# Editing a nanobody against a Lactobacillus DUF3168 protein

The target is a DUF3168 domain-containing protein from Lactobacillus: MIFADQKVYSALANNEKLTKAMADMQTNSTDEDMIFNFDIPEEYQGNKYAPIIRVNYIGNKYRSSDDDGAYTKPRVCVSLWTKTFSQGTKLLPIILDALKGIGFYRYADSHTKDPDTADQPNKQLYMFQLYVNGIIFEEEE

The starting nanobody, numbered sequentially rather than by an antibody scheme, is: QVQLQESGGGLVQAGGSLRLSCAASGSTSSINTMGWYRQAPGKQREFVAISGTEFTDYAGSVKGRFTISRDNAKNTVYLQMNSLEPEDTAVYYCNVLKGFKEYWGQGTQVTVSA

The two are predicted to dock like this:
């Protein structure tokens, strides 16, 4: 079984347009892309390695019908941290296009200054959240 | 660090109501997302409801019966559960997303008898 957050994670991590755009905005090099499923290692939590993406699984809605188990409608949250608001507005369309390519569509979003750094001006980050849903077919298990 | 304390669980007859509360304490400035999940015995934890800054969302099985709300001044999220059914029996967990970190409560037991 492949969970929706792993599918979303893979679509983002394997998208060269996205990873190149993120790398162009980073001032510190790393051995890894700053795209994570579930947990962000503590050493990467901050503006030093931004932009950073995290994928979180929210849950499924199972279709109830005479055709039991035909598909599910999972919900996933994609969080993006950037040093500037404009970096976020440049990356969000790329993220949304990558998700559309695997059948996931935004149903809600938000943005704000990151609450962990809201009172730390020299570590300020902007946080964008995309809530997406899609349809998972059996052949992707 | 954020600490979460759920309350309001208990035993209730089918058709009844309960209100769960989850109070966040510690480093609670500007919590972005609060929500509820549940886990029945022998099953995986499942999504129930989430409250972001400008939206709410519900699992299909509880939509129309459960209402999530939050009091940002108290850093507390509530789950009003109406028209309870035996299938709602589970341990209910509070979940908070603050910046890079995800926090979970210890859970509160809800038992719905037929």
């Amino acid at each position: 079984m492949i969970f929706a957050d792993q599918k979303v994670y893979s679509a983002l991590a394997n998208n060269e347009k996205l990873t190149k755009a993120m790398a162009d905005m980073q001032t510190n090099s790393t051995d890894e892309d700053m795209i994570f499923n579930f947990d962000i290692p503590e050493e990467y939590q901050g503006n030093k390695y931004a932009p950073i993406i995290r994928v979180n699984y929210i849950g499924n809605k199972y279709r109830s019908s005479d055709d039991d188990g035909a598909y599910t409608k999972p919900r996933v949250c994609v969080s993006l941290w950037t040093k500037t608001f404009s970096q976020g507005t440049k990356l969000l369309p790329i993220i949304l296009d990558a998700l559309k390519g695997i059948g996931f569509y935004r149903y809600a979003d938000s943005h704000t200054k990151d609450p962990d750094t809201a009172d730390q001006p020299n570590k300020q980050l902007y946080m964008f959240q995309l809530y997406v849903n899609g349809i998972i077919f059996e052949e992707e298990e | 660090q954020v600490q979460l304390q759920e309350s309001g669980g208990g035993l209730v007859q089918a058709g009844g109501s309960l209100r769960l509360s989850c109070a966040a304490s510690g480093s609670t400035s500007s919590i972005n997302t609060m929500g509820w999940y549940r886990q029945a015995p022998g099953k995986q934890r499942e999504f129930v409801a989430i409250s972001g800054t400008e939206f709410t969302d519900y699992a299909g099985s509880v939509k129309g019966r459960f209402t999530i709300s939050r009091d940002n001044a108290k850093n507390t999220v509530y789950l009003q559960m109406n028209s309870l059914e035996p299938e709602d029996t589970a341990v209910y967990y509070c979940n908070v997303l603050k910046g890079f970190k995800e926090y979970w409560g210890q859970g509160t037991q809800v038992t719905v008898s037929a």

Every structure and every change in binding described here is a computational prediction, not an observation.

## Trial 1: G99->V

Q: The binder's G99, in CDR3, hydrogen-bonds through its backbone to the target's R54. What happens with valine here?

A: Predicted binding is weaker, and the starting design remains the incumbent. The model finds no reliable placement for the binder, so no contacts explain the result. The loop may need glycine's small size or flexibility.

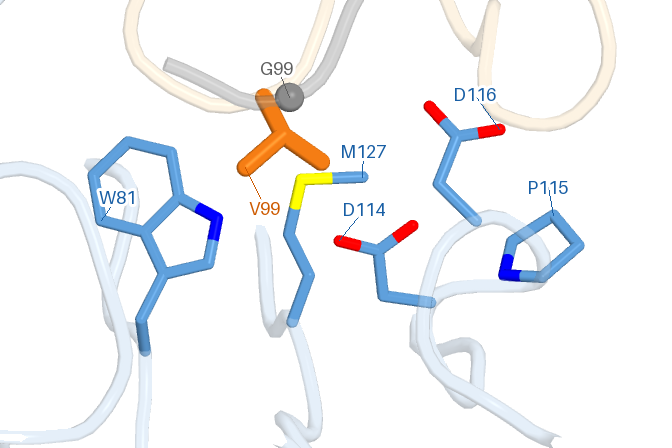
G99->V near the target's W81, D114 and P115, with the old side chain gray, the new one orange and target residues blue. In every panel, a dashed line is a polar contact in that particular model; the text goes by what most predictions agree on, which may be fewer bonds.

## Trial 2: T33->A

Q: In CDR1, the binder's T33 hydrogen-bonds to the target's Y131. How does alanine fare?

A: The calculation disfavors it, and T33 stays. Again the binding pose is uncertain. Alanine has no side-chain hydrogen-bonding group, so losing the link to Y131 is a plausible cause.

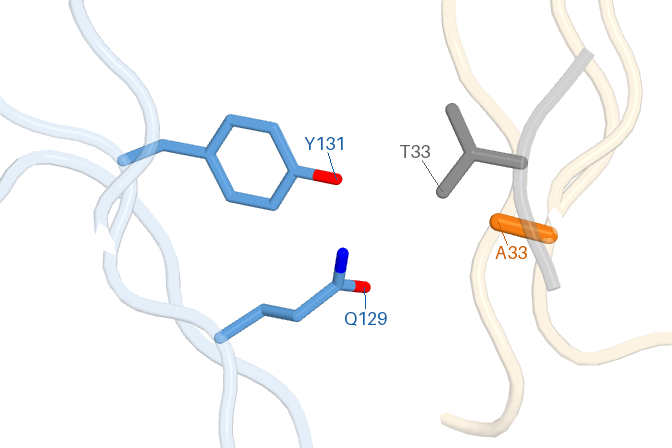
T33->A beside the target's Q129 and Y131.

## Trial 3: L97->Q

Q: The binder's L97, in CDR3, only brushes the target's R54 and Q129. What does glutamine do?

A: This design is expected to be a stronger binder and becomes the incumbent. Q97 lightly touches the same residues, along with the target's S79 and M127. Such faint contacts explain little, though an amide may suit these mostly polar surroundings better than leucine does.

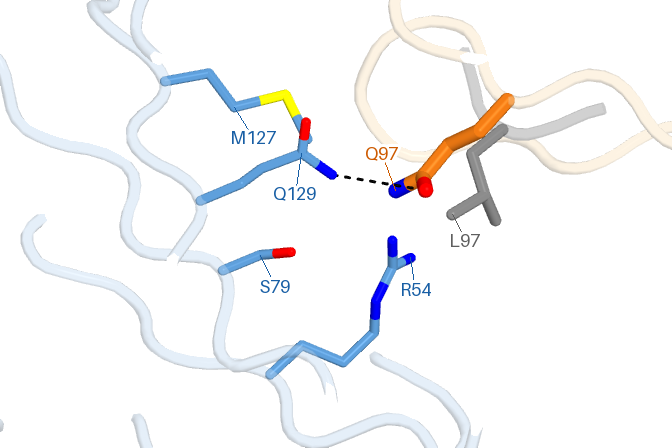
L97->Q with the target's R54, S79, M127 and Q129.

## Trial 4: K98->R

Q: Next along CDR3, the binder's K98 forms a salt bridge with the target's D116. Does it matter which basic residue sits here?

A: Arginine is superior by the score and joins Q97 in the incumbent. R98 keeps the salt bridge and also rests on the target's P115, although the binder's D57 stops packing against the target's Y107. The broad, flat guanidinium group probably adds contact surface while preserving the charge pair.

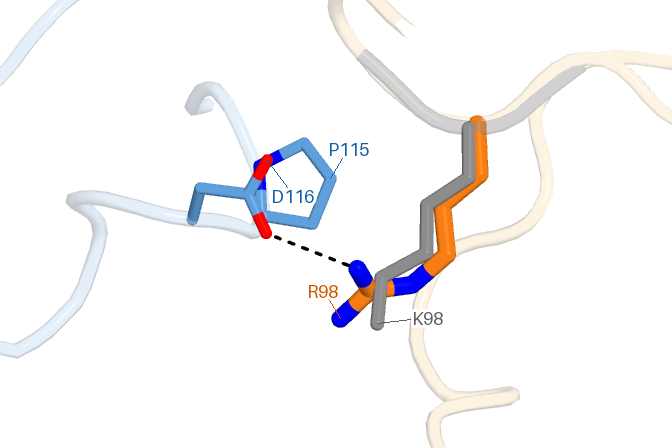
K98->R beside the target's P115 and D116.

## Trial 5: T33->R

Q: In the current incumbent, the binder's T33 merely grazes the target's Y131. What follows from putting arginine there?

A: Predicted binding is stronger, so R33 is carried forward with Q97 and R98. It packs against the target's I58 and Y131 and hydrogen-bonds to Y131. The binder's Y37 also gains a hydrogen bond to the I58 backbone, and its I50 settles against Y131. A long side chain with a polar tip seems to reach this strand surface and help seat its neighbors.

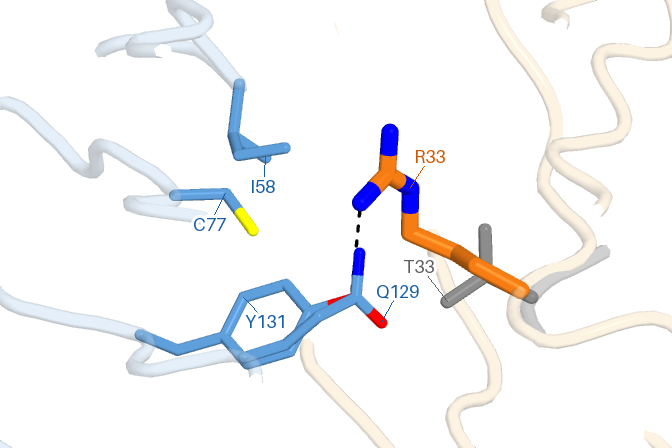
T33->R with the target's I58, C77, Q129 and Y131.

## Trial 6: G99->Y

Q: The binder's G99 now lies in light contact with the target's R54, W81, D114, P115 and M127. How does tyrosine compare?

A: It is strongly disfavored by the calculation, and glycine stays. Y99 packs on the target's W81, D114 and L125 and hydrogen-bonds to D114, while the binder's D57 gains a salt bridge to the target's K61. However, the binder's I50, R98 and F100 lose their packing on the target's Y131, P115 and I52, respectively. The ring probably makes its contacts by displacing the loop.

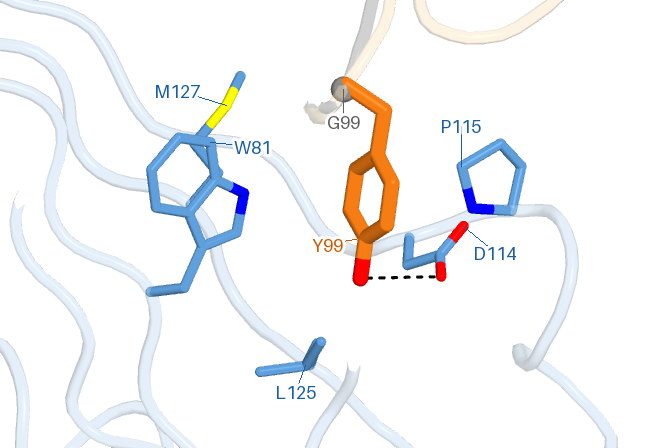
G99->Y among the target's W81, D114, P115, L125 and M127.

## Trial 7: F100->R

Q: The binder's F100, in CDR3, nestles among the target's I40, Q45, G46, I52, W81 and L125, with a backbone hydrogen bond to R54. What if it becomes arginine?

A: The result is expected to be a weaker binder, so F100 remains. R100 still packs on I40 and W81, forms salt bridges with the target's D114 and D116, and adds hydrogen bonds to Q45 and D116. Packing on Q45, G46, I52 and L125 disappears, as does the hydrogen bond from the binder's K101 to Q45. Charge pairs apparently cannot make up for a less well filled, largely hydrophobic pocket.

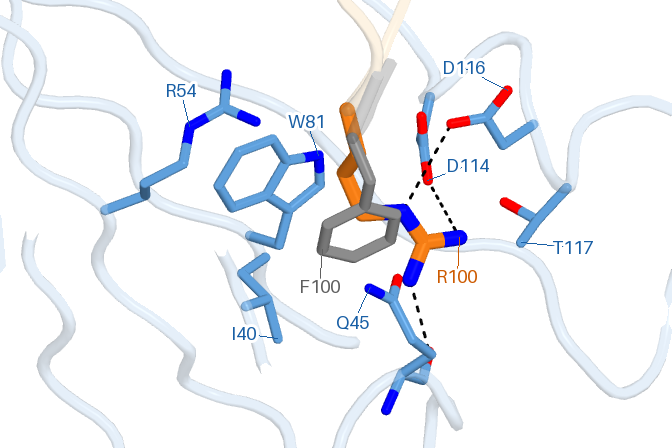
F100->R with the target's I40, Q45, W81, D114 and D116.

## Trial 8: I50->E

Q: In CDR2, the binder's I50 lies against the target's I58 and Y131. What is the effect of glutamate?

A: Predicted binding is much weaker, and the edit is dropped. E50 trades that packing for a salt bridge with the target's R75 and a hydrogen bond to its Y107. The binder's R33 and D57 lose their hydrogen bonds to Y131 and Y107, and its N32 leaves the target's M127. The charge likely disrupts a nonpolar patch and competes with D57 for partners.

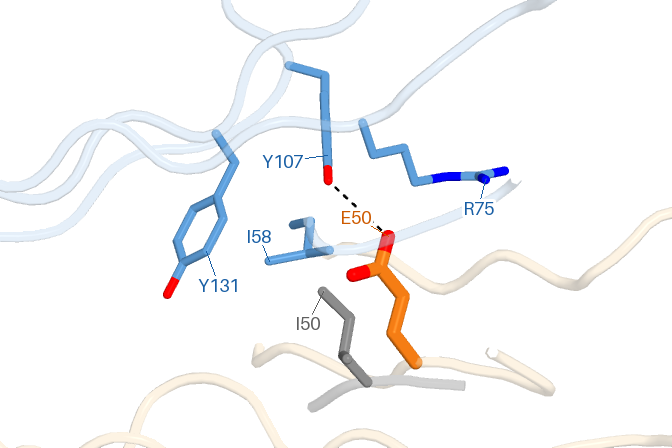
I50->E with the target's I58, R75, Y107 and Y131.

## Trial 9: F100->L

Q: The binder's F100 occupies the pocket lined by the target's I40, I52, W81 and L125. How does leucine, also hydrophobic, perform?

A: By the score it is far inferior, and the incumbent stands. L100 keeps the backbone bond to the target's R54 but packs only on Q45 and W81. Hydrophobicity alone seems insufficient without the reach to fill the pocket.

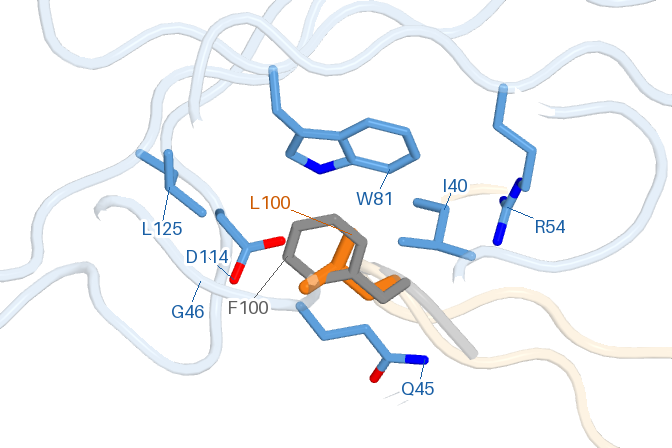
F100->L with the target's I40, Q45, W81 and L125.

## Trial 10: D57->K

Q: The binder's D57, in CDR2, packs against the target's R75, forms a salt bridge with it and hydrogen-bonds to Y107. What does reversing the charge do?

A: The calculation disfavors the edit, and D57 is retained. K57 packs on R75 and Y107 but makes neither polar bond, and the binder's I50 slips off the target's Y131. Placing a positive charge beside R75 probably turns attraction into repulsion.

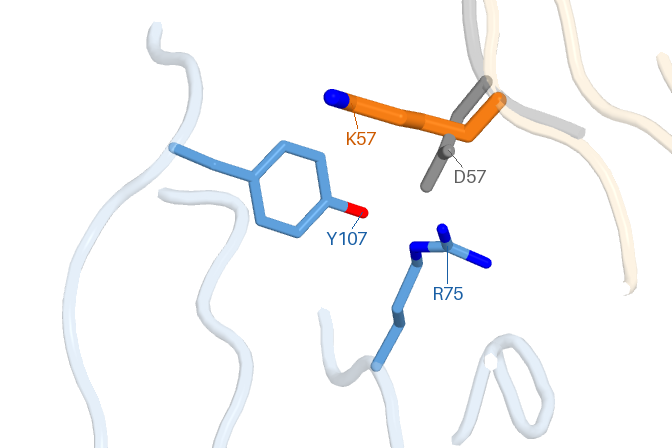
D57->K beside the target's R75 and Y107.

## Trial 11: F100->W

Q: The ring of the binder's F100 contacts the target's I40, Q45, G46, I52, W81 and L125. What about a larger aromatic?

A: With tryptophan, predicted binding is weaker, so phenylalanine stays. W100 preserves most of the packing, loses G46, and adds packing and a backbone hydrogen bond to the target's D116. The binder's K101 loses its bond to Q45. The contacts offer no clear explanation, but the larger ring may shift the loop.

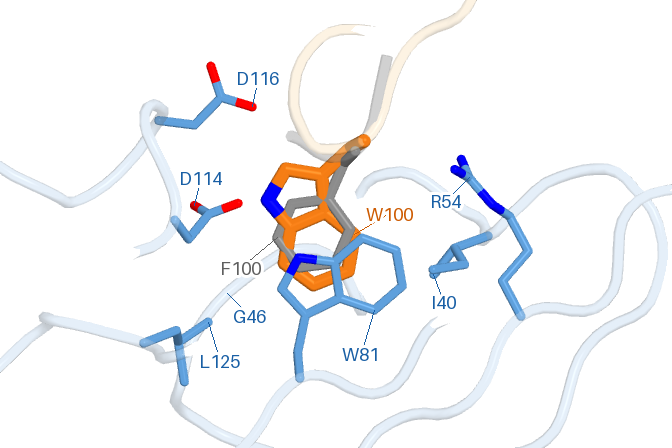
F100->W with the target's I40, G46, W81, D116 and L125.

## Trial 12: F100->G

Q: The binder's F100 holds the target's R54 by its backbone and the W81 pocket by its ring. What happens without the side chain?

A: A much weaker binder is expected, and the incumbent is unchanged. G100 makes backbone hydrogen bonds to the target's R54 and D116, but all its pocket packing is gone. The binder's N32 and I50 also come away from the target's M127 and Y131, suggesting that the ring anchors the wider interface.

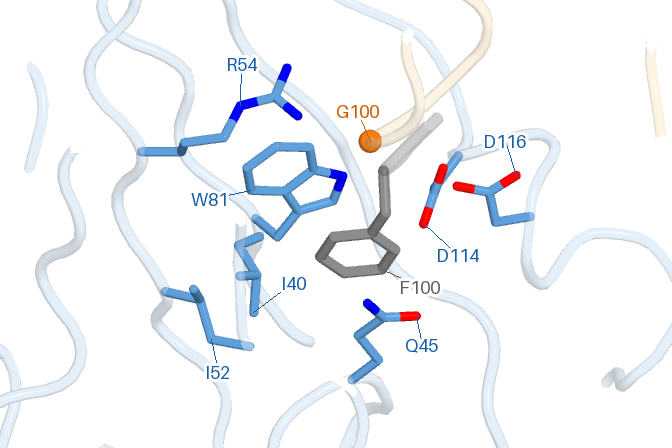
F100->G with the target's I40, I52, R54, W81 and D116.

## Trial 13: S30->T

Q: In CDR1, the binder's S30 rests on the target's P115. What does threonine's extra methyl group do?

A: Predicted binding is essentially unchanged, and S30 is kept. T30 rests on P115 too, so the methyl appears to be tolerated without adding anything useful.

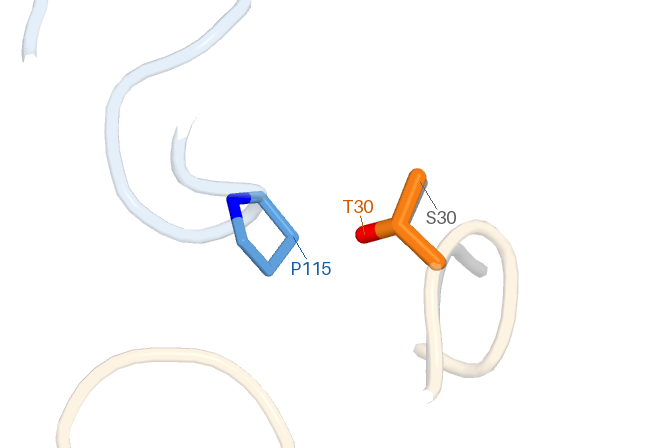
S30->T beside the target's P115.

## Trial 14: F55->E

Q: The binder's F55, in CDR2, covers the target's Y107, A108 and Y131. How does glutamate do in its place?

A: The calculation strongly disfavors it, so F55 stays. E55 only skims A108 and Y131, while the binder's I50 loses its packing on Y131 and its D57 loses the bond to Y107. A carboxylate is probably a poor substitute for a ring on this tyrosine-rich surface.

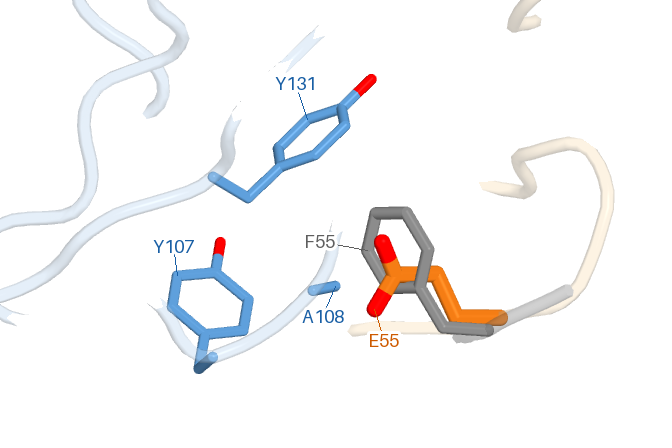
F55->E with the target's Y107, A108 and Y131.

## Trial 15: G99->V

Q: The binder's G99 sits loosely against the target's R54, W81, D114, P115 and M127. How does valine fare now that R33, Q97 and R98 are present?

A: It is far inferior by the score, and glycine remains. V99 packs on D114, and the binder's N32 gains a hydrogen bond to the target's Q129. But the binder's F100 loses both its packing on the target's I52 and its bond to R54, and its Y37 lets go of the target's I58 backbone. As with tyrosine, a side chain here seems to unseat F100.

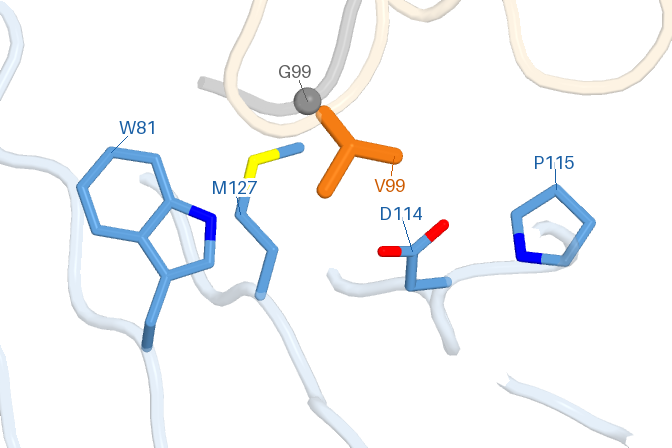
G99->V with the target's W81, D114, P115 and M127.

## The final design

The best design combines L97->Q, K98->R and T33->R: QVQLQESGGGLVQAGGSLRLSCAASGSTSSINRMGWYRQAPGKQREFVAISGTEFTDYAGSVKGRFTISRDNAKNTVYLQMNSLEPEDTAVYYCNVQRGFKEYWGQGTQVTVSA

Its predicted binding is much stronger than that of the start, and its interface is modelled with confidence. In this complex the binder's Q97 hydrogen-bonds to the target's Q129, and its K101 forms a salt bridge with the target's E42.

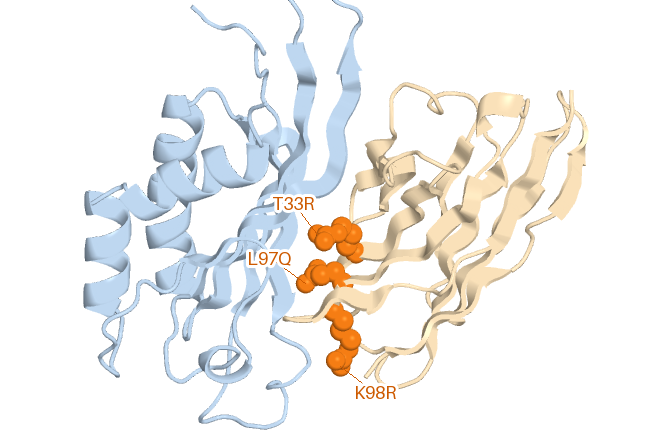
The whole final complex, with the target pale blue, the binder pale orange and the side chains that differ from the start as orange spheres.

## What this target wants

In CDR3, the predictions favor phenylalanine at binder position 100, filling the target's pocket of I40, I52, W81 and L125, with glycine just before it. They also favor arginine at 98, against the target's P115 and D116, and glutamine at 97, near its Q129.

On the target's strand surface around I58, Y107 and Y131, they favor a long, hydrogen-bonding arginine at binder position 33, a nonpolar residue at 50 and an aromatic ring at 55. Aspartate at 57 complements the target's R75, while position 30 accepts serine or threonine.

The calculation disfavors added bulk at 99, alanine at 33, glutamate at 50 or 55, lysine at 57 and every replacement tried at 100. Here, new salt bridges and hydrogen bonds are not predicted to help when they cost well-fitted packing.